# Side-chain changes in a minibinder against an Amycolatopsis anti-sigma factor

The binder covered a largely helical surface of an anti-sigma factor from Amycolatopsis, where leucines and alanines lay among charged side chains, next to a flanking loop. The starting design was a 69-residue minibinder with three helices. All structures and changes in binding described here came from computational modelling, and none was measured.

Target sequence: MHAGDQRLHRLVTARSRNATTLRHVLTQWANAVELPDATTDAMALAAYEAMINVVTHAYPARADGPLELSAELRGNAVDVTVSDQGRWQPPAADPGPLHGRGLPLIHALSDRAEIAPGPEGTTVRMRWPVPPTPVRLRRETAQAR

Starting binder: MSERRRERINLLRILRRRLRRLEEARERGDEEYFEHYGSGYSGDSLDEVIEYLREVIAALEAILAEEEQ

Predicted complex (target, then binder):
């Protein structure tokens, strides 16, 4: 149980329509690997915030650059990574609430999040536990144990 | 109560206030009231920003509800 069923990987042009599509694709993947509904919703929204940051900030206007989404279910956690090959702009002089980056949303929607800017692009890594309490998962584990 | 739970509650309060202000702006026809990035920002319409904020609020509420179990 380690091949394509436990992983999702997509590489698209960083455009708003593609971020919306990948949010849907990620939701379908989460359902297929049976993540709880609350985790699925939080994960898809956090990933969408990260992808919109790439669309909005990673590349100059009119430039087409890559947007990479990866997700993997490992043991009792799911990891999601959003990457670009651009350069995020420096913090704005007037950032405002939730201005420009969605970083508070990414942190609030995920169990753990890390933003790693670098010369080859920025990577946002997000993690959620796979909780033992959802009825679907708890019923299955109770039967096996 | 954990520090992370407190942070989520505080953010939720901020988002609910913002949603209310956006809904009031839409009701009065003030399409230029809103402008921001990163919080459901798609660059489309006031309706779409409002709907996105509702989704985020619901997701945070679900997280907080599961923490109580």
């Amino acid at each position: 149980m380690h091949a394509g069923d436990q992983r999702l990987h997509r590489l698209v042009t960083a455009r708003s329509r593609n971020a919306t599509t990948l949010r849907h694709v990620l939701t379908q993947w989460a359902n297929a690997v049976e993540l709880p509904d609350a985790t699925t919703d939080a994960m898809a929204l956090a990933a969408y915030e990260a992808m919109i940051n790439v669309v909005t900030h990673a590349y100059p206007a009119r430039a087409d650059g890559p947007l990479e989404l990866s997700a993997e279910l490992r043991g009792n956690a799911v990891d999601v990574t959003v990457s670009d090959q651009g350069r995020w702009q420096p913090p704005a002089a007037d950032p405002g609430p939730l201005h420009g980056r969605g970083l508070p949303l990414i942190h609030a929607l995920s169990d753990r999040a890390e933003i790693a800017p670098g010369p080859e692009g920025t990577t946002v890594r997000m993690r959620w536990p796979v909780p033992p309490t959802p009825v679907r998962l708890r019923r299955e584990t109770a039967q096996a144990r | 109560m954990s520090e992370r739970r407190r942070e989520r509650i505080n953010l939720l309060r901020i988002l609910r206030r913002r949603l209310r202000r956006l809904e009031e702006a839409r009701e009065r026809g003030d399409e230029e009231y809103f402008e921001h990035y990163g919080s459901g920002y798609s660059g489309d319409s006031l309706d779409e920003v409002i709907e996105y904020l509702r989704e985020v609020i619901a997701a945070l509420e679900a997280i907080l509800a599961e923490e109580e179990q």

Each design was made from, and compared with, the best one so far, called the current lead. All changes were in the binder.

## 1. Y37K

Y37K was flagged as probably neutral for predicted affinity. In helix 2, Y37 had rested against target H99, whereas the lysine found no lasting partner. The binder shifted, bringing its V49 against target P97, which may have offset the loss. The starting design remained the lead.

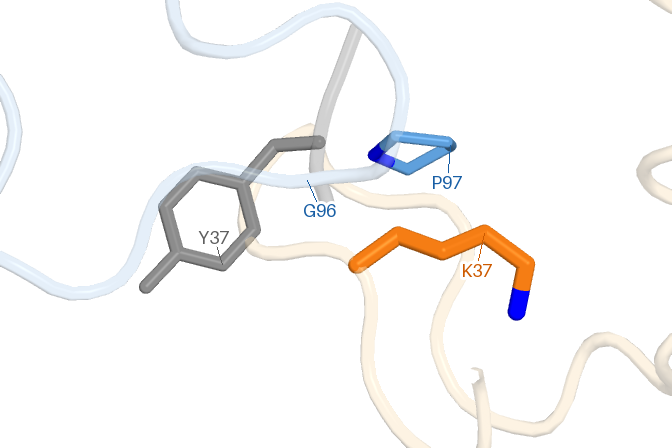
Y37K near target G96 and P97, with the old binder laid onto the new pose (old side chain gray, new orange, target residues blue). Dashes in these pictures mark polar contacts in a single prediction; the text follows the consensus of the predictions, so the two can differ.

## 2. Y52H/E55D

Y52H/E55D was classed as reducing predicted affinity and was dropped. In helix 3, Y52 had lain against target L45, Y48 and E49 and hydrogen-bonded to E49. Histidine preserved these interactions except with L45, while D55 kept the glutamate's salt bridge to target R23 and its contact with L45. The smaller ring was the likelier cause, although the pair did not isolate it.

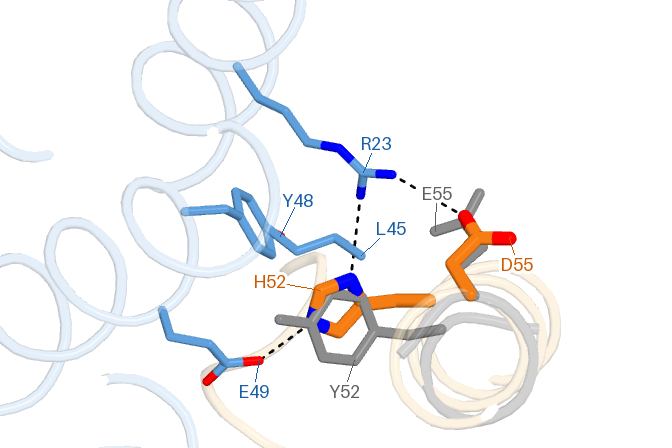
Y52H/E55D with target R23, L45, Y48 and E49.

## 3. L11M/A62L

With L11M/A62L present, the binder's hold was predicted to loosen sharply, and the pair was rejected. L11 in helix 1 had sat against target L105, and A62 in helix 3 had grazed target A38. The new design could not be placed reliably, so neither the more flexible methionine nor the bulkier leucine could be singled out.

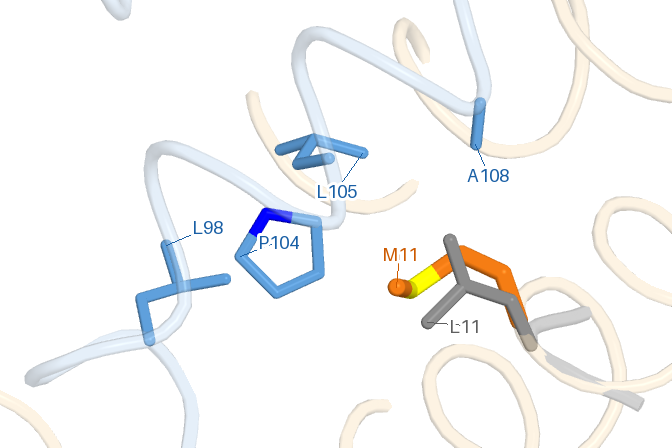
L11M with target L98, P104, L105 and A108.

## 4. Y37N/Y52L

Y37N/Y52L was flagged for a large predicted loss of affinity and was discarded. It removed both the ring that met target H99 and the ring that spanned target L45, Y48 and E49. No dependable binding arrangement emerged, leaving each change's share unclear.

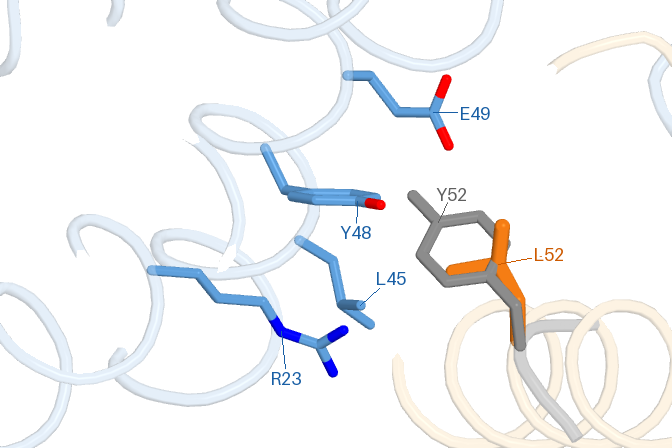
Y52L with target R23, L45, Y48 and E49.

## 5. Y52L

Y52L alone was classed as strongly reducing predicted affinity and was also discarded. The binder's position was again uncertain, so this change sufficed to disrupt the model. Leucine is hydrophobic, but it lacks both a flat ring to lay against target Y48 and a donor for target E49, which probably explained the loss.

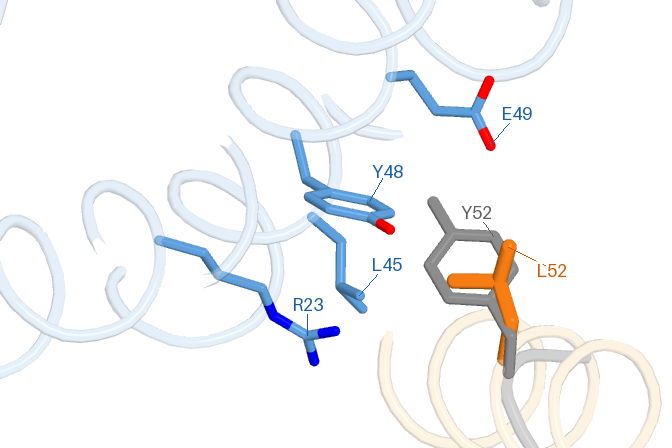
Y52L laid onto the earlier design's pose, with target R23, L45, Y48 and E49.

## 6. G43D/V49A

With G43D/V49A present, the binder's hold was predicted to tighten, and this design became the current lead. Neither G43, in the loop before helix 3, nor V49, within that helix, had consistently touched the target. D43 only brushed target S16 and A49 made no lasting contact, though binder Y37 gained contact with target L98. These small differences did not clearly explain the gain or assign it to either change.

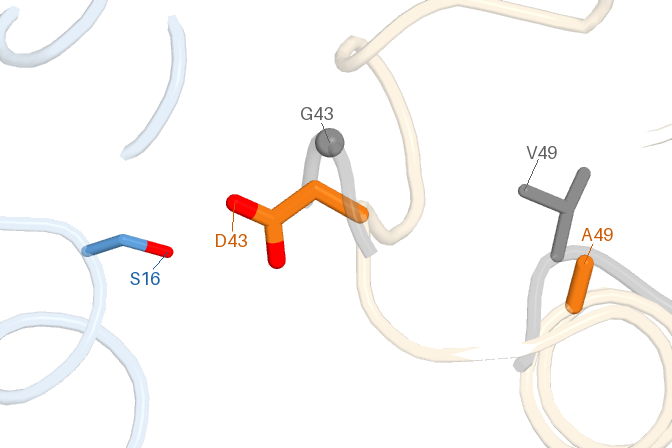
G43D/V49A with target S16.

## 7. L11D/S39Y

L11D/S39Y was flagged for a steep fall in predicted affinity and was rejected. L11 had met target L105, while S39, in the binder's loop, had lightly touched target I52 and T56. The model gave no reliable placement. A carboxylate beside a leucine would plausibly be costly, but crowding by the new tyrosine could also have contributed.

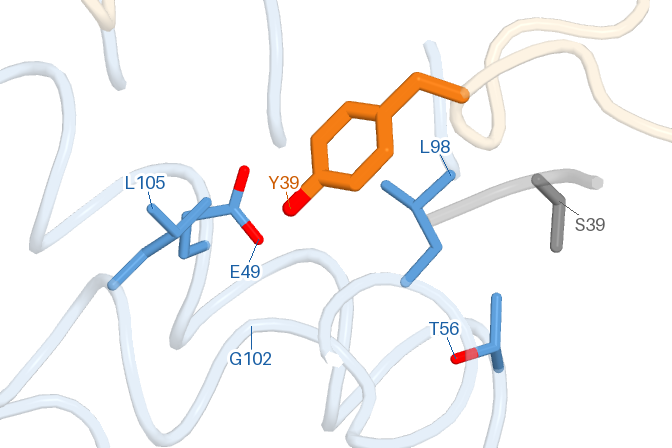
S39Y laid onto the earlier design's pose, with target E49, T56, L98, G102 and L105.

## 8. V56L

V56L was classed as strongly reducing predicted affinity and was not kept. In helix 3, V56 had rested on target L45. Leucine retained that contact and also reached target L105, but the binder moved. The longer side chain may have fitted poorly in this lead, since additional hydrophobic contact brought no benefit.

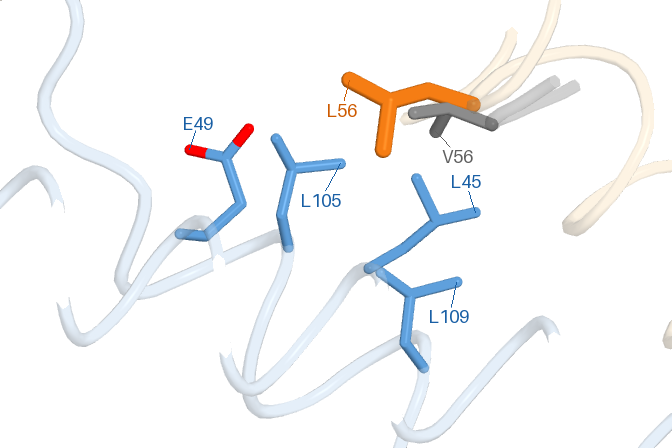
V56L with target L45, E49, L105 and L109.

## 9. R4L

With R4L present, the binder's hold was predicted to stay about the same, and the current lead stood. R4, near the start of helix 1, had hydrogen-bonded to the backbone of target H107, S110 and D111. Leucine merely skimmed that region. The bonds apparently added little, perhaps because water competes well for polar groups at an interface edge.

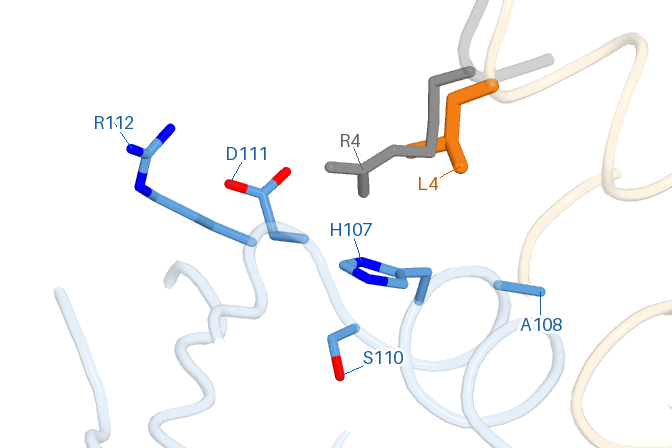
R4L with target H107, A108, S110, D111 and R112.

## 10. Y52H

Y52H was flagged for a predicted loss of affinity and was dropped. Histidine still touched target Y48 and hydrogen-bonded to E49, but it lost the tyrosine's packing against target L45 and E49. The penalty was milder than with leucine, suggesting that a polar ring supplied part of what the site needed and that tyrosine's reach supplied more.

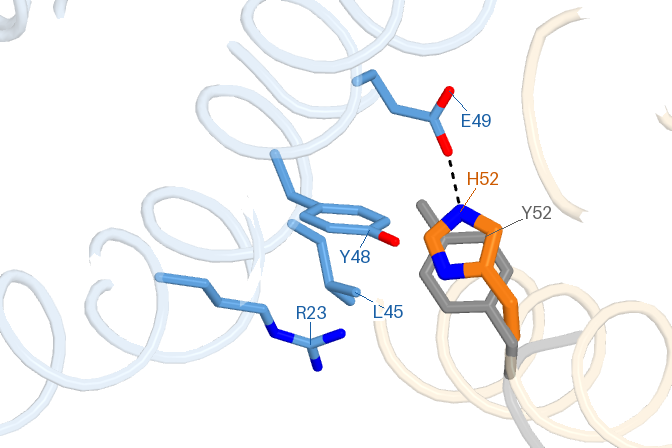
Y52H with target R23, L45, Y48 and E49.

## 11. A59M

A59M was classed as severely reducing predicted affinity and was rejected. In helix 3, A59 had made light contact with target A42, L45 and L109. With methionine, the complex could not be modelled with confidence. The alanine probably occupied a tight space between helices that left no room for a long side chain.

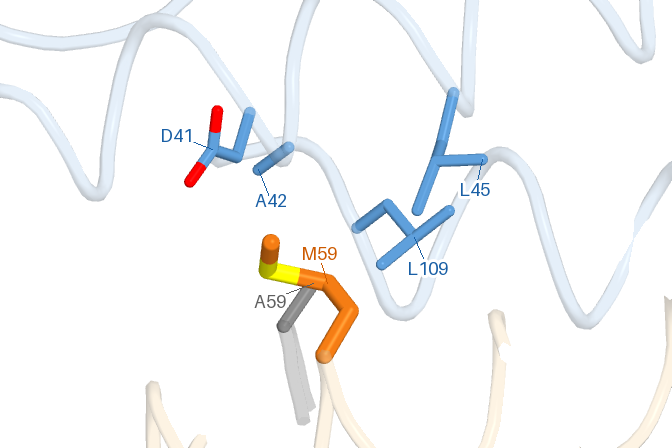
A59M with target D41, A42, L45 and L109.

## 12. R4E/G40E

With R4E/G40E present, the binder's hold was predicted to loosen, and neither change was kept. E4 lost the arginine's bonds to the target backbone. In the binder's loop, G40 had grazed target I52, whereas E40 lay against target H99. The binder shifted, and its Y37 left target L98. Because leucine had been tolerated at position 4, the added negative charges or the altered loop seemed likelier causes than the missing bonds.

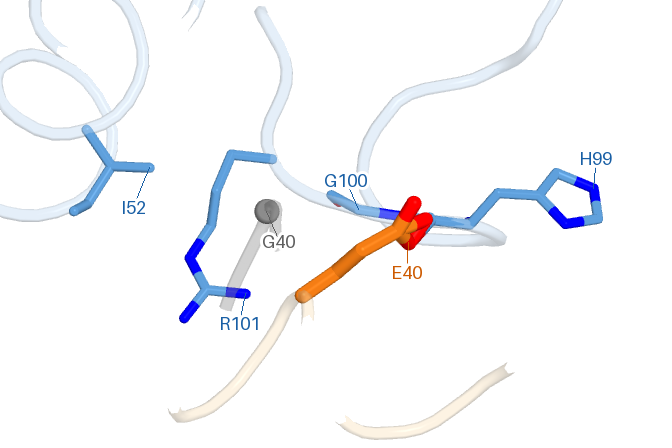
G40E with target I52, H99, G100 and R101.

## 13. R18D

R18D was flagged for a predicted gain in affinity and became the current lead, joining G43D/V49A. In helix 1, R18 had touched target L98. Aspartate kept that contact and formed a salt bridge with target R101. The binder shifted, bringing its I14 against R101 and its positively charged R17 close by. Pairing with the target arginine probably outweighed that new repulsion.

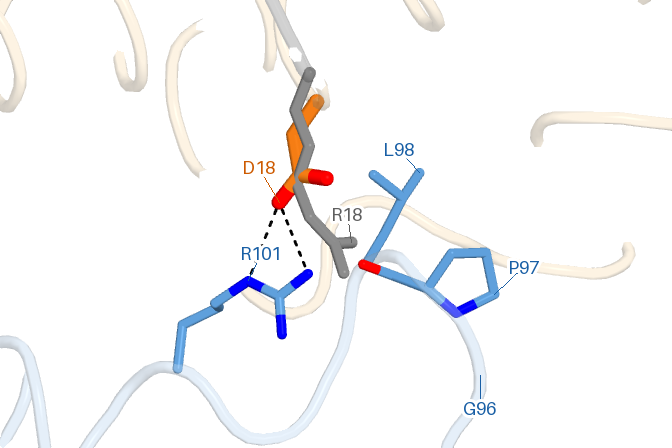
R18D with target G96, P97, L98 and R101.

## 14. H36Y

H36Y was classed as neutral for predicted affinity and was not adopted. H36 in helix 2 had lacked a stable target partner, while Y36 formed a backbone hydrogen bond with target H99. Binder R17 also moved away from target R101. Both differences looked favorable, so the contacts did not explain the absence of a gain.

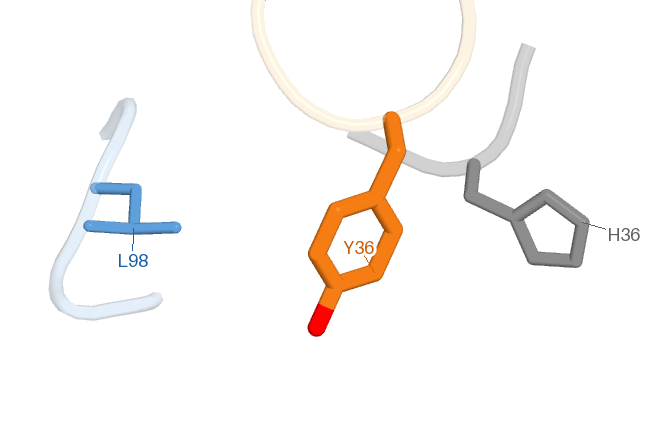
H36Y with target L98.

## 15. R8F

With R8F present, the binder's hold was predicted to weaken, and the change was dropped. In helix 1, R8 had lain against target A108 and hydrogen-bonded to the backbone of A108 and S110. Phenylalanine kept only the packing, and binder R4 lost its backbone bonds too. New contacts from binder D18 to target P97, and from binder Y41 and L53 to target L98, did not compensate. R8 probably anchored this end of the helix by donating to target carbonyls.

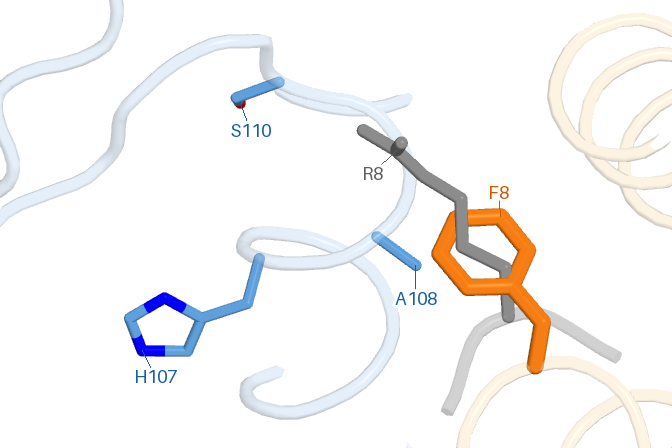
R8F with target H107, A108 and S110.

## 16. R4K/E55Q

R4K/E55Q was flagged as making little difference to predicted affinity, and the current lead stood. K4 kept the backbone bonds to target H107 and S110 but only rested against D111. Q55 replaced the salt bridge to target R23 with a hydrogen bond and lost contact with target L45. These conservative replacements appeared to preserve enough polar pairing.

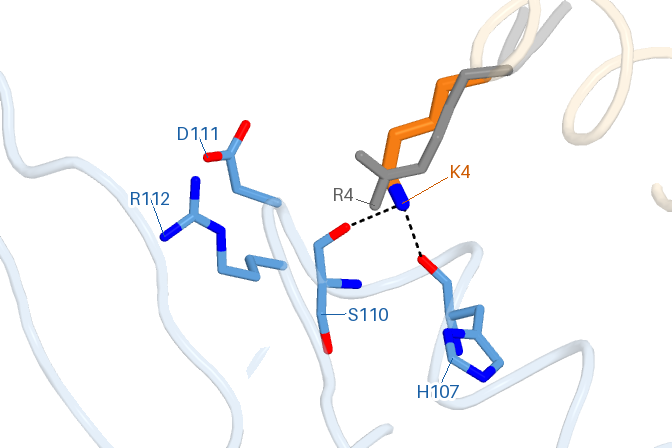
R4K with target H107, S110, D111 and R112.

## 17. Y37L

Y37L was classed as leaving predicted affinity about level and was not adopted. Y37 had covered target P97 and L98, whereas leucine reached only P97, and binder I14 lost contact with target R101. Together with the lysine result, this suggested that the ring at position 37 was dispensable.

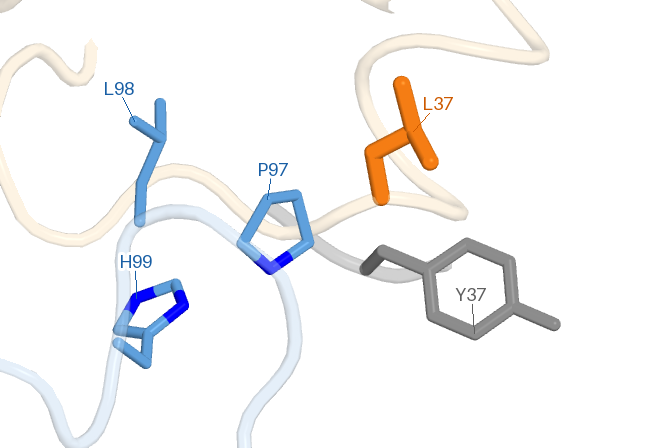
Y37L with target P97, L98 and H99.

## 18. H36Y/I63R

With H36Y/I63R present, the binder's hold was predicted to loosen, and the pair was rejected. Position 36 had no consistent target contact before or after. In helix 3, I63 had met target L109, and arginine touched both L109 and A42. Since H36Y alone had been neutral, I63R was the probable cause, placing a charge on a nonpolar patch.

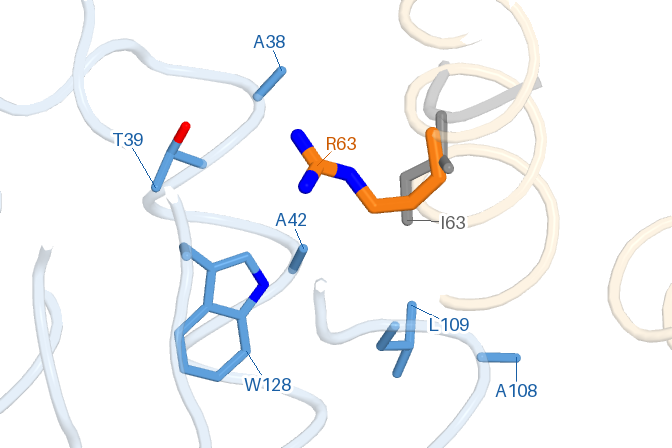
I63R with target A38, T39, A42, A108, L109 and W128.

## 19. G40D/V56L

G40D/V56L was flagged as probably neutral for predicted affinity and was not carried forward. G40 had only skimmed target L98 and H99, whereas D40 pressed against L98 and hydrogen-bonded to H99. L56 again added target L105 to the valine's contact with L45. The large penalty seen with V56L alone did not recur, possibly because D40 compensated or because the lead now carried R18D.

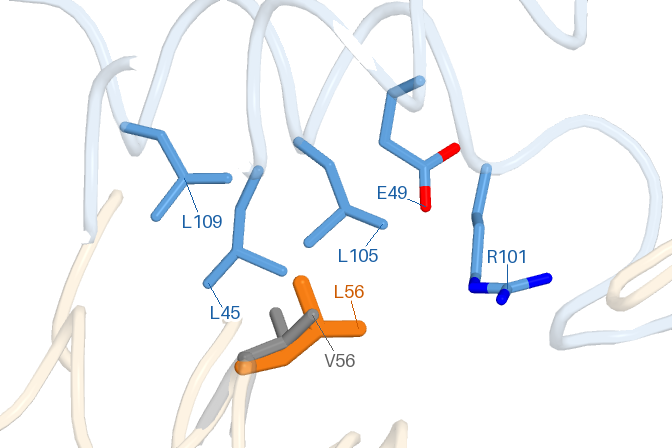
V56L with target L45, E49, R101, L105 and L109.

## What the predictions favored for this target

The best design carried R18D/G43D/V49A. Its interface was modelled with confidence, and its predicted binding was far better than that of the starting design.

Final binder: MSERRRERINLLRILRRDLRRLEEARERGDEEYFEHYGSGYSDDSLDEAIEYLREVIAALEAILAEEEQ

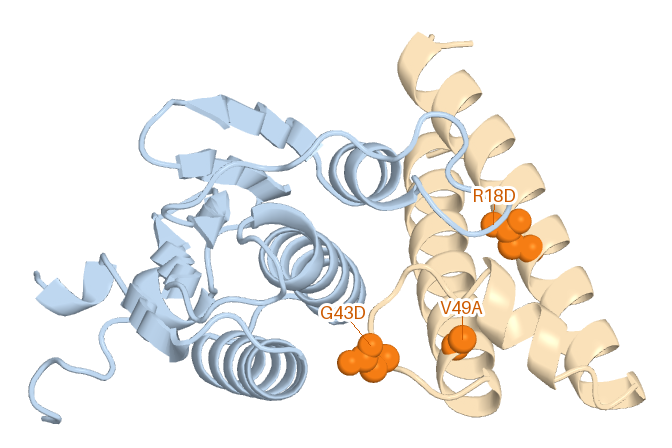
The final complex, with the target pale blue, the binder pale orange and side chains that differ from the start as orange spheres.

The predictions favored a close hydrophobic fit over target L45, L105, A108 and L109, supplied by binder L11, V56, L60 and I63, with a small alanine at 59. L60 was never varied, and L11 only in pairs. At binder position 52 they favored tyrosine, which reached target L45 and Y48 while hydrogen-bonding to E49.

Around this core, the model preferred binder R8 for the target backbone at A108 and S110, and an acidic residue at binder position 18 for target R101. D43 and A49 helped as a pair, for unclear reasons. Binder positions 4, 36, 37 and 55 tolerated some substitution.

The predictions argued against bulk at binder position 59, a smaller side chain at 52, loss of the donor at 8 and, less certainly, charge at 11 or 63. Leucine at 56 was costly alone and was tolerated only alongside other changes.